The surface that this nanobody covers on its target, a RidA family protein from Aromatoleum, takes in one face of a helix, the strands and glycine-rich loop near the N terminus, and neighbouring loops that carry charged side chains. Nothing here has been tested at the bench: structures and effects on binding alike are a model's predictions.

The target sequence is: MSEITRIGGNHRMSNVVRFQNVLYLAGQVPDKADAPFADQTREVLGKVENVLNANGSRKENILSAQIFITDMRHFQTMNEVWDQWVPDGHAPARATVEARLASPGKLIEVCVIAAVAD

The starting nanobody is: QVQLVESGGGLVQAGGSLRLSCTASGRTFNLFAMAWFRQAPGKERDRVSAINVEDGRTWYHDSVKGRFTISRDNAKNTVYLQMNSLKPEDTAVYYCAAFVFDEDEDYSVPVYWGQGTQVTVSS

A model of the two together, with the target as the first chain:
């Protein structure tokens, strides 16, 4: 049987779940809730990359990115940061929607599914 | 919460080797990975290598693959970076990092940093 591996987290949730060669990351939010949106976006993408690198993956192996922003007026700024970060030829499946997030000062959340880079 | 103590930096000639070490102490039960970053003068801090605490999986930046090896002593919460075939462009302050789950925020993965150790590679 294929084993489900749960890495990190608490009694309520796992930070990463691996099944077969796929990693399911918990949503990443910025720590700095009072930072400008572009800086929050850079922070969140960095946190995604940290978790991927720690689990045998890299940003080129992202399969799906679901992005939640609190205000669609940030969409162009989000894309400017994203375009500098995403590797040429490796853009993931992506969706961006407006949503109210769990913490009032956090403007972006990114949920990633990625392949393990063996 | 988590304290990182680095050692092993210094001056070495091109083609030489150094071994860095970093020990994590404090509340390490939420520690899931350790990593090395480096920052050259006038540059942003770059990712070098990472290792998963639970399964030992490793990652290397392309610029160091085949020359650097990250390893971990599970019993001591210590990671090592073996740096071989050093080049002048490897000159930087090397930082140990620990990635820790934040129990108070379900979505946060804070990074704890060491103070850094200087590696200088002379031609």
């Amino acid at each position: 049987m294929s084993e489900i591996t749960r890495i990190g987290g608490n009694h309520r949730m796992s930070n990463v779940v691996r099944f077969q060669n796929v990693l399911y990351l918990a949503g990443q939010v910025p720590d700095k809730a009072d930072a400008p949106f572009a800086d929050q976006t850079r922070e969140v993408l960095g946190k995604v990359e940290n978790v991927l690198n720690a689990n045998g993956s890299r940003k080129e192996n992202i399969l799906s990115a679901q992005i939640f922003i609190t205000d669609m007026r940030h969409f162009q700024t989000m894309n400017e940061v994203w375009d500098q970060w995403v590797p040429d030829g490796h853009a993931p499946a992506r969706a961006t929607v407006e949503a109210r997030l769990a913490s009032p000062g956090k403007l972006i959340e990114v949920c990633v599914i990625a392949a393990v880079a063996d | 919460q988590v304290q990182l103590v680095e050692s092993g930096g210094g001056l070495v000639q091109a083609g030489g080797s150094l071994r860095l070490s970093c020990t994590a102490s404090g509340r390490t039960f939420n520690l899931f990975a350790m990593a090395w970053f480096r920052q050259a003068p006038g540059k942003e801090r770059d990712r070098v290598s990472a290792i998963n605490v639970e399964d030992g999986r490793t990652w290397y930046h392309d610029s160091v693959k085949g020359r650097f090896t990250i390893s971990r002593d599970n019993a001591k919460n210590t990671v090592y970076l073996q740096m071989n075939s050093l080049k002048p462009e490897d000159t930087a302050v090397y930082y140990c990092a620990a990635f820790v789950f934040d129990e108070d925020e379900d979505y946060s993965v804070p990074v704890y940093w060491g103070q850094g150790t200087q590696v200088t590679v002379s031609s």

Residues are numbered sequentially along each chain, not by an antibody scheme, and belong to the binder unless identified as the target's. Each mutant is made from, and compared with, the best design so far, called the reference.

## Mutant 1: D106G

In CDR3, D106 forms a salt bridge with target R12. Removing its side chain with D106G leaves predicted binding about the same, and the starting design remains the reference. The glycine only grazes target N10, M13 and N15, so the salt bridge seems to add little in this setting.

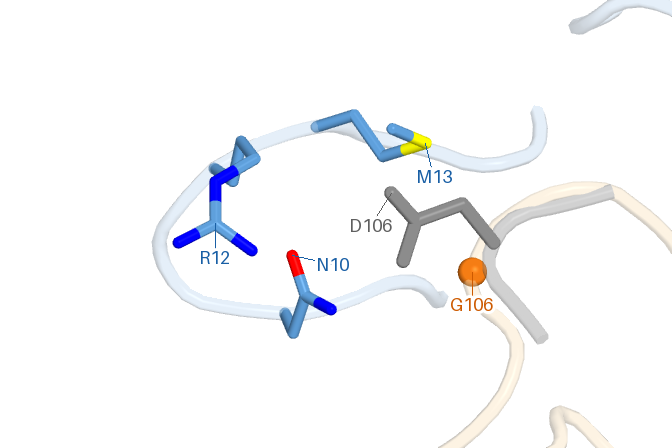
D106G near target N10, R12 and M13, with the old side chain in gray, the new residue in orange and target residues in blue. Only one of the repeated predictions is pictured each time, with dashes for its possible hydrogen bonds; the discussion ignores those that don't recur across predictions.

## Mutant 2: F99Y

F99Y adds a hydroxyl to a CDR3 ring that rests against N50 and A54 of the target helix. The mutant is less likely to bind, by the model, and is set aside. No reliable bound structure emerges, so the idea that the hydroxyl crowds the helix is only a conjecture.

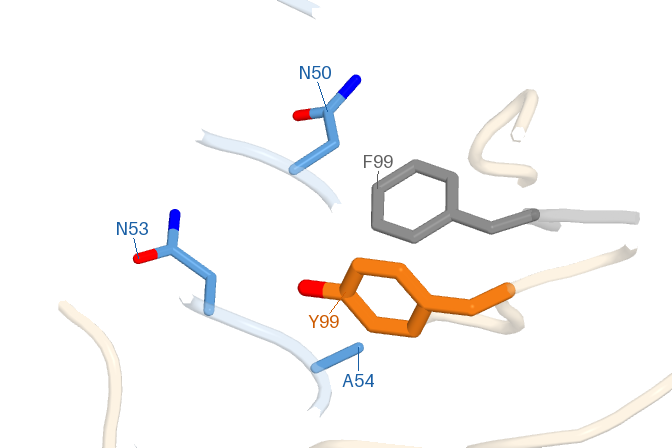
F99Y beside target N50, N53 and A54.

## Mutant 3: E103D and P110K

E103D shortens a CDR3 acid that brushes target N10, while P110K replaces a proline in faint contact with target D31. Together they are predicted to improve binding, and both enter the reference.

D103 now lies against target N10 and hydrogen-bonds to it, whereas K110 still hardly reaches target D31. Nearby, S108 gains a hydrogen bond to target Q28 and the V109 backbone gains one to target K47, although A33 loosens from target A54. The loop probably sits better, but neither substitution can be credited alone.

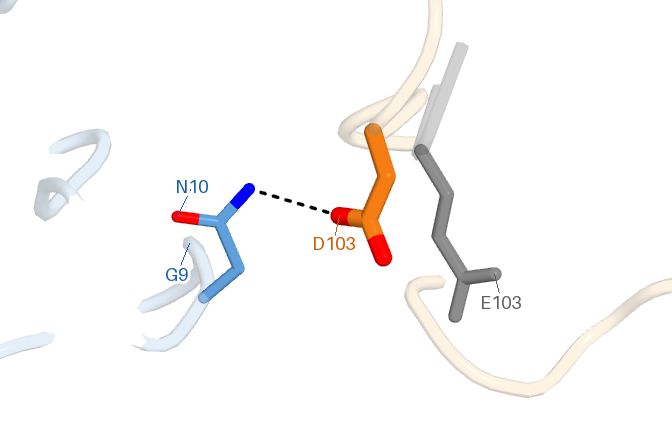
E103D next to target G9 and N10.

## Mutant 4: F99S and V111M

F99S removes the ring lying on target N50 and A54, and V111M lengthens a CDR3 residue that just reaches target N50. By the model, binding is about as likely as before, and the reference stands. S99 makes little contact, but M111 settles against target N50 and may compensate for the missing ring.

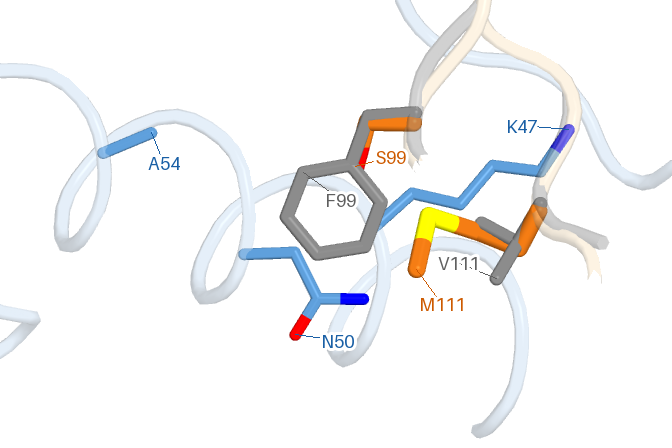
V111M and F99S with target K47, N50 and A54.

## Mutant 5: W59R and Y107E

W59 in CDR2 leans on target N53, and Y107 in CDR3 on target R12 and M13. Exchanging both for charged residues, W59R and Y107E, is predicted to impair binding severely, and neither is kept. The model cannot place this mutant with confidence. Loss of broad aromatic surfaces is a plausible cause, though each position's share is unknown.

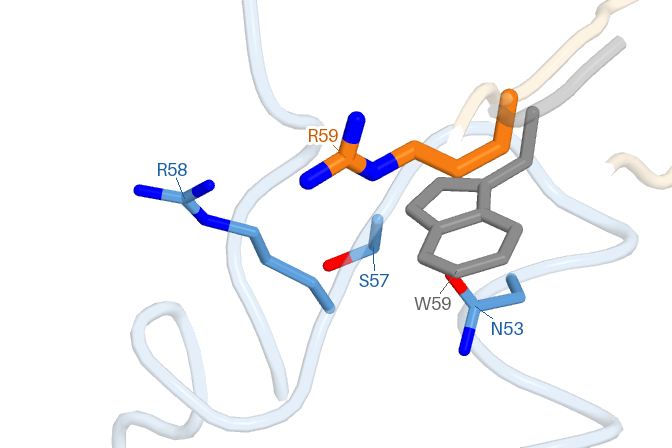
W59R near target N53, S57 and R58.

## Mutant 6: D106Y, S108A and V111P

In the current reference, D106 touches target V29, hydrogen-bonds to target S103 and pairs with target K106. S108 hydrogen-bonds to the target's Q28, K47 and V29 backbone, while V111 skims target N50. With D106Y, S108A and V111P, the nanobody is less likely to bind, by the model, so the reference is unchanged. Its bound position is uncertain; lost polar contacts or a proline constraining CDR3 could be responsible.

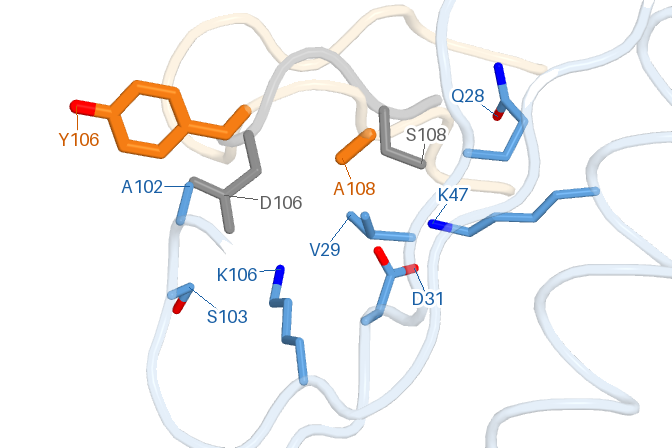
D106Y and S108A among target Q28, V29, K47, S103 and K106.

## Mutant 7: V109L

V109 in CDR3 touches V51 of the target helix, and its backbone hydrogen-bonds to target Q28 and K47. V109L, which adds one carbon, is predicted to improve binding and is carried forward.

Leucine keeps those backbone bonds and spreads across target K47, N50 and V51. F32 and F101 also gain contact with the helix, while losing some near the target's N terminus. The longer hydrophobic side chain probably fills the space beside the helix more completely.

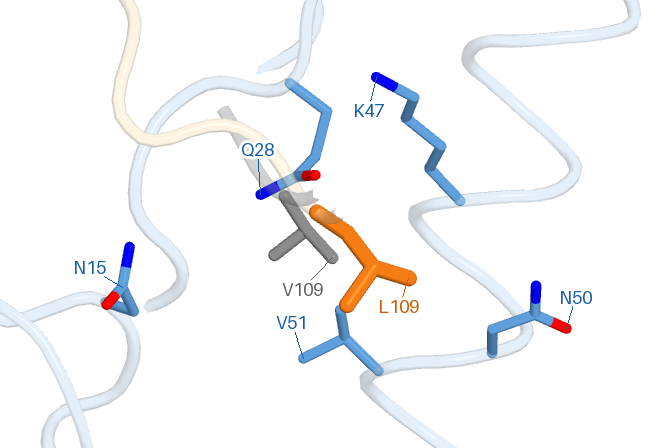
V109L with target N15, Q28, K47, N50 and V51.

## Mutant 8: A33Y, D55E and R57I

A33Y enlarges a CDR1 residue that scarcely meets target A54. In CDR2, D55E extends an acid paired with target R18, and R57I replaces an arginine that rests on target N55, close to the like charge of target R18. This mutant is more likely to bind, by the model, and becomes the reference.

The nanobody shifts on the target. Y33 lies against target N15, V51 and A54 and hydrogen-bonds to target N15 and N55, linking strand to helix. E55 keeps the salt bridge and reaches target I7, while I57 still touches target N55. Both the filled space and the relief of charge repulsion may contribute.

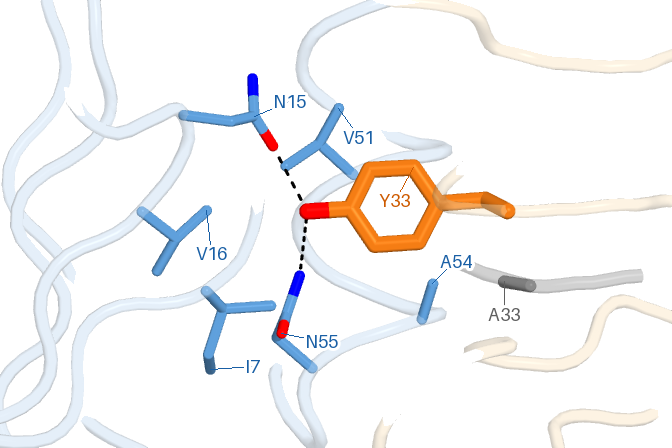
A33Y surrounded by target N15, V51, A54 and N55.

## Mutant 9: F32V, Y33W and E54D

F32V trims a CDR1 ring lying on target G8 and G9, Y33W replaces the tyrosine bonded to target N15 and N55, and E54D shortens a CDR2 acid bonded to the backbone of target G8. The combination is predicted to impair binding greatly and is dropped.

W33 touches target V51 and A54 without the tyrosine's hydrogen bonds. D54 has no stable partner, and V32 only brushes target G8. The missing polar contacts offer a likely explanation.

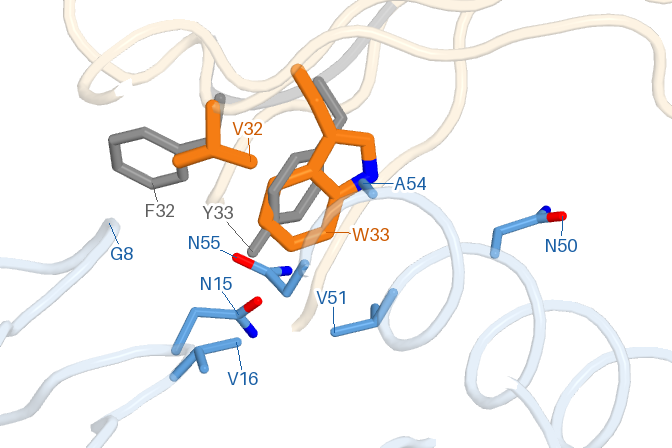
Y33W and F32V near target G8, N15, V51, A54 and N55.

## Mutant 10: Y33F, E55Y and W59Y

Y33F takes the hydroxyl from the residue bridging target N15 and N55. It comes with E55Y, at the acid contacting target I7 and R18, and W59Y, at the ring on target N53. By the model, binding becomes far less likely, and the reference holds.

All three rings find contacts: F33 with target N50, V51 and A54, Y55 with target T5 and I7, and Y59 with target N53. The hydrogen bonds at 33 and salt bridge at 55 are gone, however, which suggests that packing alone is insufficient.

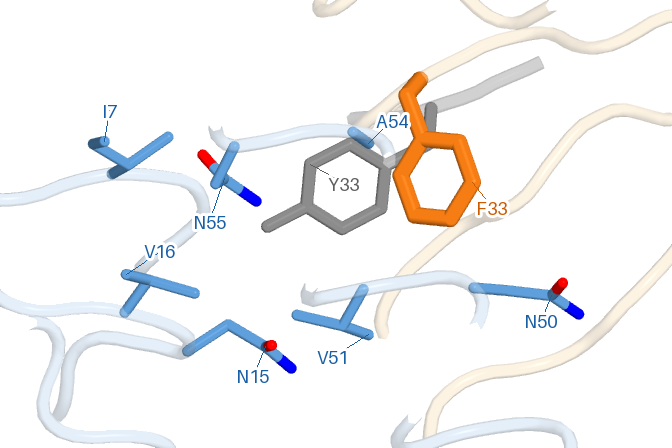
Y33F with target N15, N50, V51, A54 and N55.

## Mutant 11: V100F

V100 in CDR3 makes no lasting contact with the target. V100F is predicted to impair binding sharply, so valine stays. Phenylalanine finds no steady partner either, and the contacts do not explain the result. The bulky ring might disturb the shape of the loop itself.

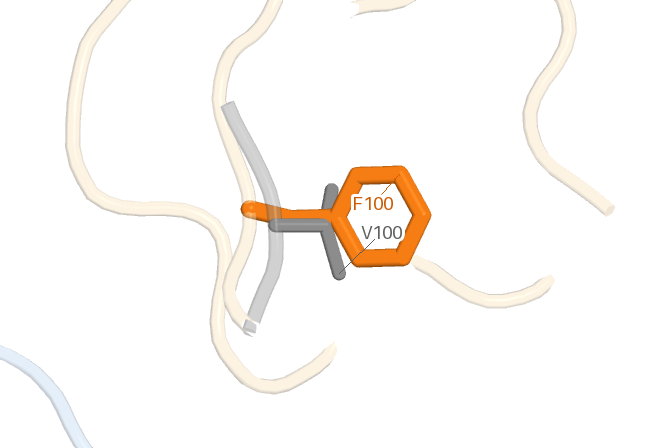
V100F, with no target residue close enough to be drawn.

## Mutant 12: Y33W and I57R

Y33W again replaces the tyrosine bonded to target N15 and N55, while I57R restores arginine where isoleucine touches target N55. The result is far less likely to bind, by the model, and is discarded. W33 meets target V16, A54 and N55 without hydrogen bonding, and R57 brings positive charge back beside target R18. Either change could account for the loss.

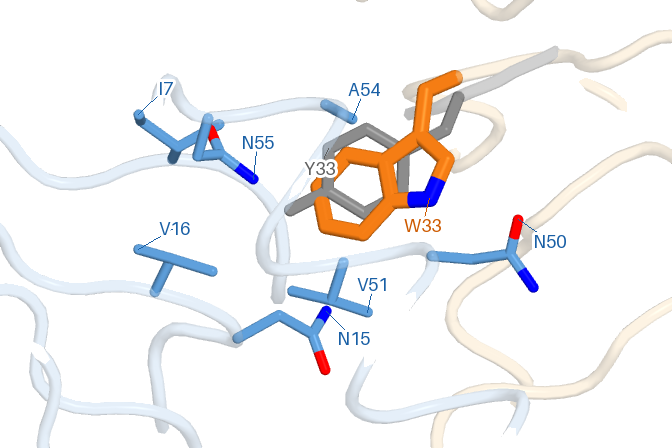
Y33W beside target N15, V16, A54 and N55.

## Mutant 13: F32V

F32 covers G8 and G9 in the target's glycine-rich loop. On its own, F32V is predicted to improve binding, and it joins the reference.

Valine keeps the contact with target G8, and Y107 gains packing against target R12. A smaller residue may let the neighbouring loops settle more easily, although the contacts give little evidence. The loss in mutant 9 thus probably arose from its other substitutions or from the combination.

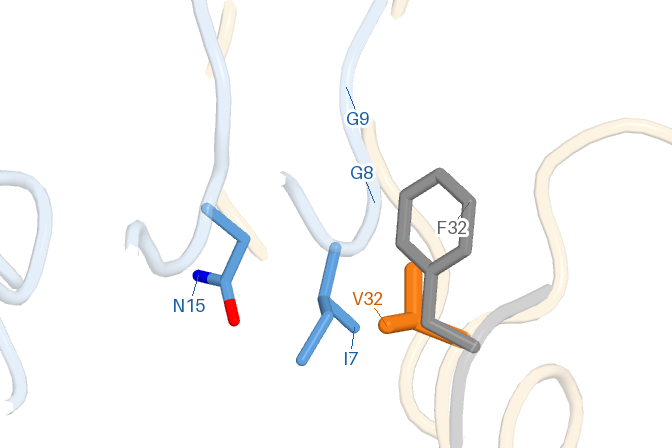
F32V alongside target I7, G8, G9 and N15.

## Mutant 14: E55R, W59Y and L109I

E55R reverses the charge paired with target R18, and W59Y reduces the ring on target N53. L109I alters a residue that now touches target N15 and bonds through its backbone to target K47. The set is predicted to impair binding and is not retained.

Y59 and I109 preserve those contacts. R55 lies on target T5 and I7 without the salt bridge, and framework R47 loses its hydrogen bond to target N53. Positive charge near target R18 may be unfavourable, but the other changes in shape could also matter.

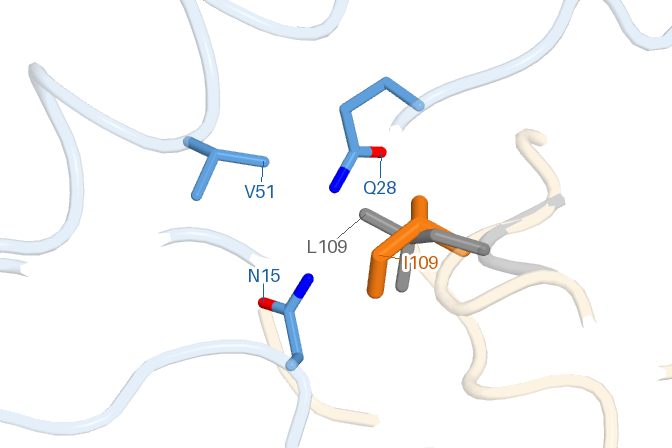
L109I with target N15, Q28 and V51.

## Mutant 15: D103L and Y107W

D103 hydrogen-bonds to target N10, and Y107 to target R12. After D103L and Y107W, predicted binding is essentially unchanged, as is the reference. L103 still rests on target N10, and W107 moves onto target M13 and A102. New nonpolar contact may offset the lost hydrogen bonds.

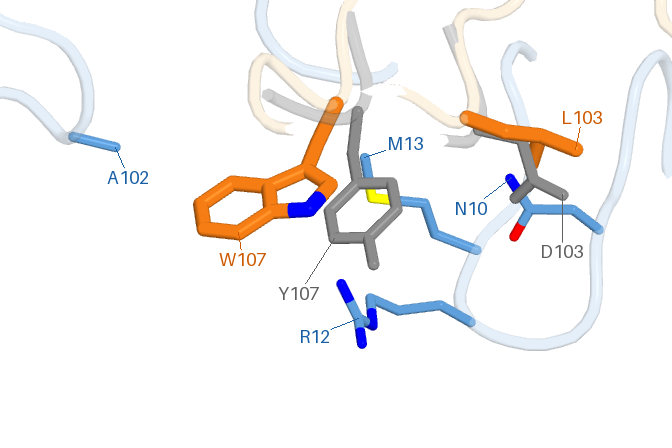
Y107W and D103L near target N10, R12, M13 and A102.

## Mutant 16: E55F, F101Q and L109Y

E55F removes the acid contacting target I7 and R18, F101Q replaces a CDR3 ring spanning target G9, N10 and M13, and L109Y enlarges the leucine on target N15. The model makes this mutant much less likely to bind, and it is rejected.

F55 touches target T5 and I7, Q101 retains only target G9, and Y109 presses on target Q28, K47 and V51. Reduced packing at 101 and excess bulk at 55 or 109 are possible causes.

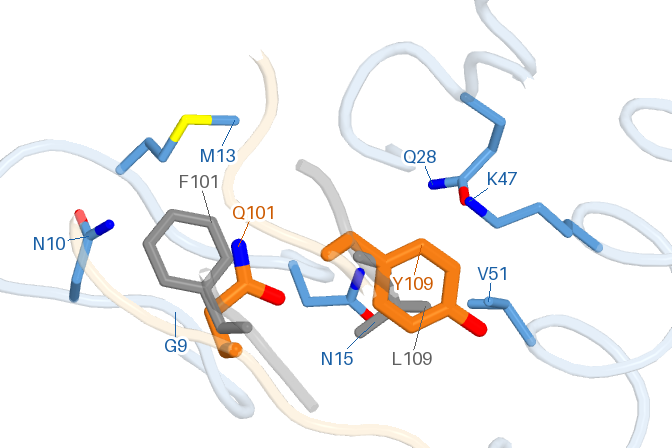
L109Y and F101Q among target G9, N10, M13, Q28, K47 and V51.

## Mutant 17: E55V

E55V alone replaces the acid that lies on target I7 and pairs with target R18. The mutant is about as likely to bind, by the model, and the reference keeps glutamate. Valine maintains contact with target I7, which Y33 now also reaches. The salt bridge therefore appears dispensable, and its loss alone is unlikely to explain mutants 10, 14 and 16.

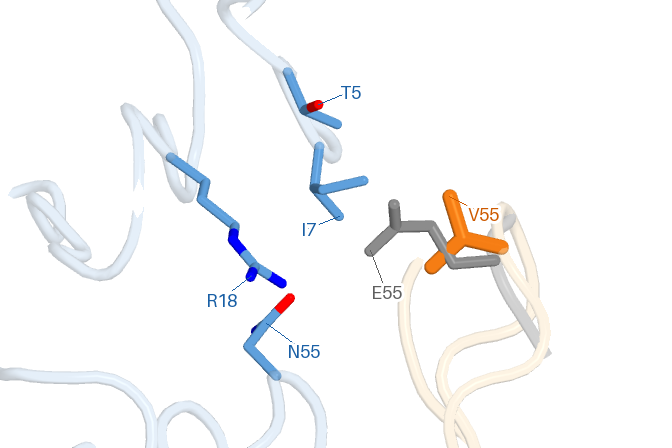
E55V with target T5, I7, R18 and N55.

## What the target asks of a binder

The best design overall is mutant 13, which carries F32V, A33Y, D55E, R57I, E103D, V109L and P110K. By the model, it is far more likely to bind than the starting nanobody, and its interface is predicted with confidence.

Its sequence is: QVQLVESGGGLVQAGGSLRLSCTASGRTFNLVYMAWFRQAPGKERDRVSAINVEEGITWYHDSVKGRFTISRDNAKNTVYLQMNSLKPEDTAVYYCAAFVFDDDEDYSLKVYWGQGTQVTVSS

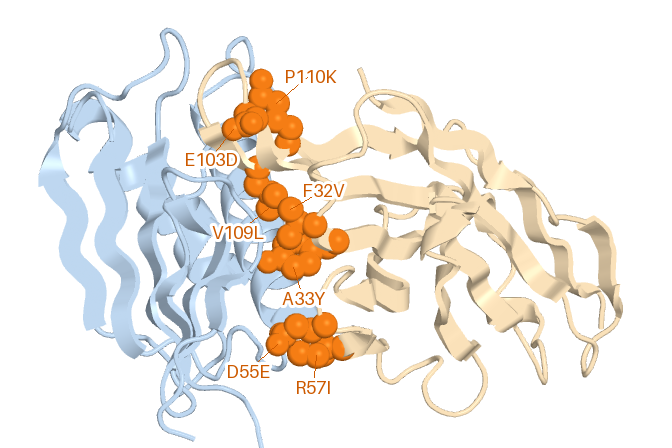
The final complex, with the target in pale blue, the binder in pale orange and side chains that differ from the start as orange spheres.

The predictions favor a binder that joins the target's helix to its N-terminal strands and loop. Tyrosine suits position 33, where it covers target V51 and A54 and hydrogen-bonds to target N15 and N55. Every mutant with phenylalanine or tryptophan there fares much worse, though each has other substitutions. The clearest individual preferences are valine over phenylalanine at 32, beside the target's glycines, and leucine over valine at 109.

Along the helix, the favored design pairs R47 with target E49, hydrogen-bonds N52 to target N55, and lays W59 and F99 on target N53 and N50. F101, D103 and Y107 cover the N-terminal loop, with leucine and tryptophan tolerated together at the last two. Near target R18, the predictions favor an acid or a small hydrophobic residue at 55 and an uncharged one at 57, while the salt bridges removed singly, at 55 and 106, seem to matter little.

The predictions argue against tyrosine at 99 and phenylalanine at 100. Less certainly, because the evidence comes from combined substitutions, they also discourage arginine near target R18, charged replacements for the rings at 59 and 107, and glutamine at 101.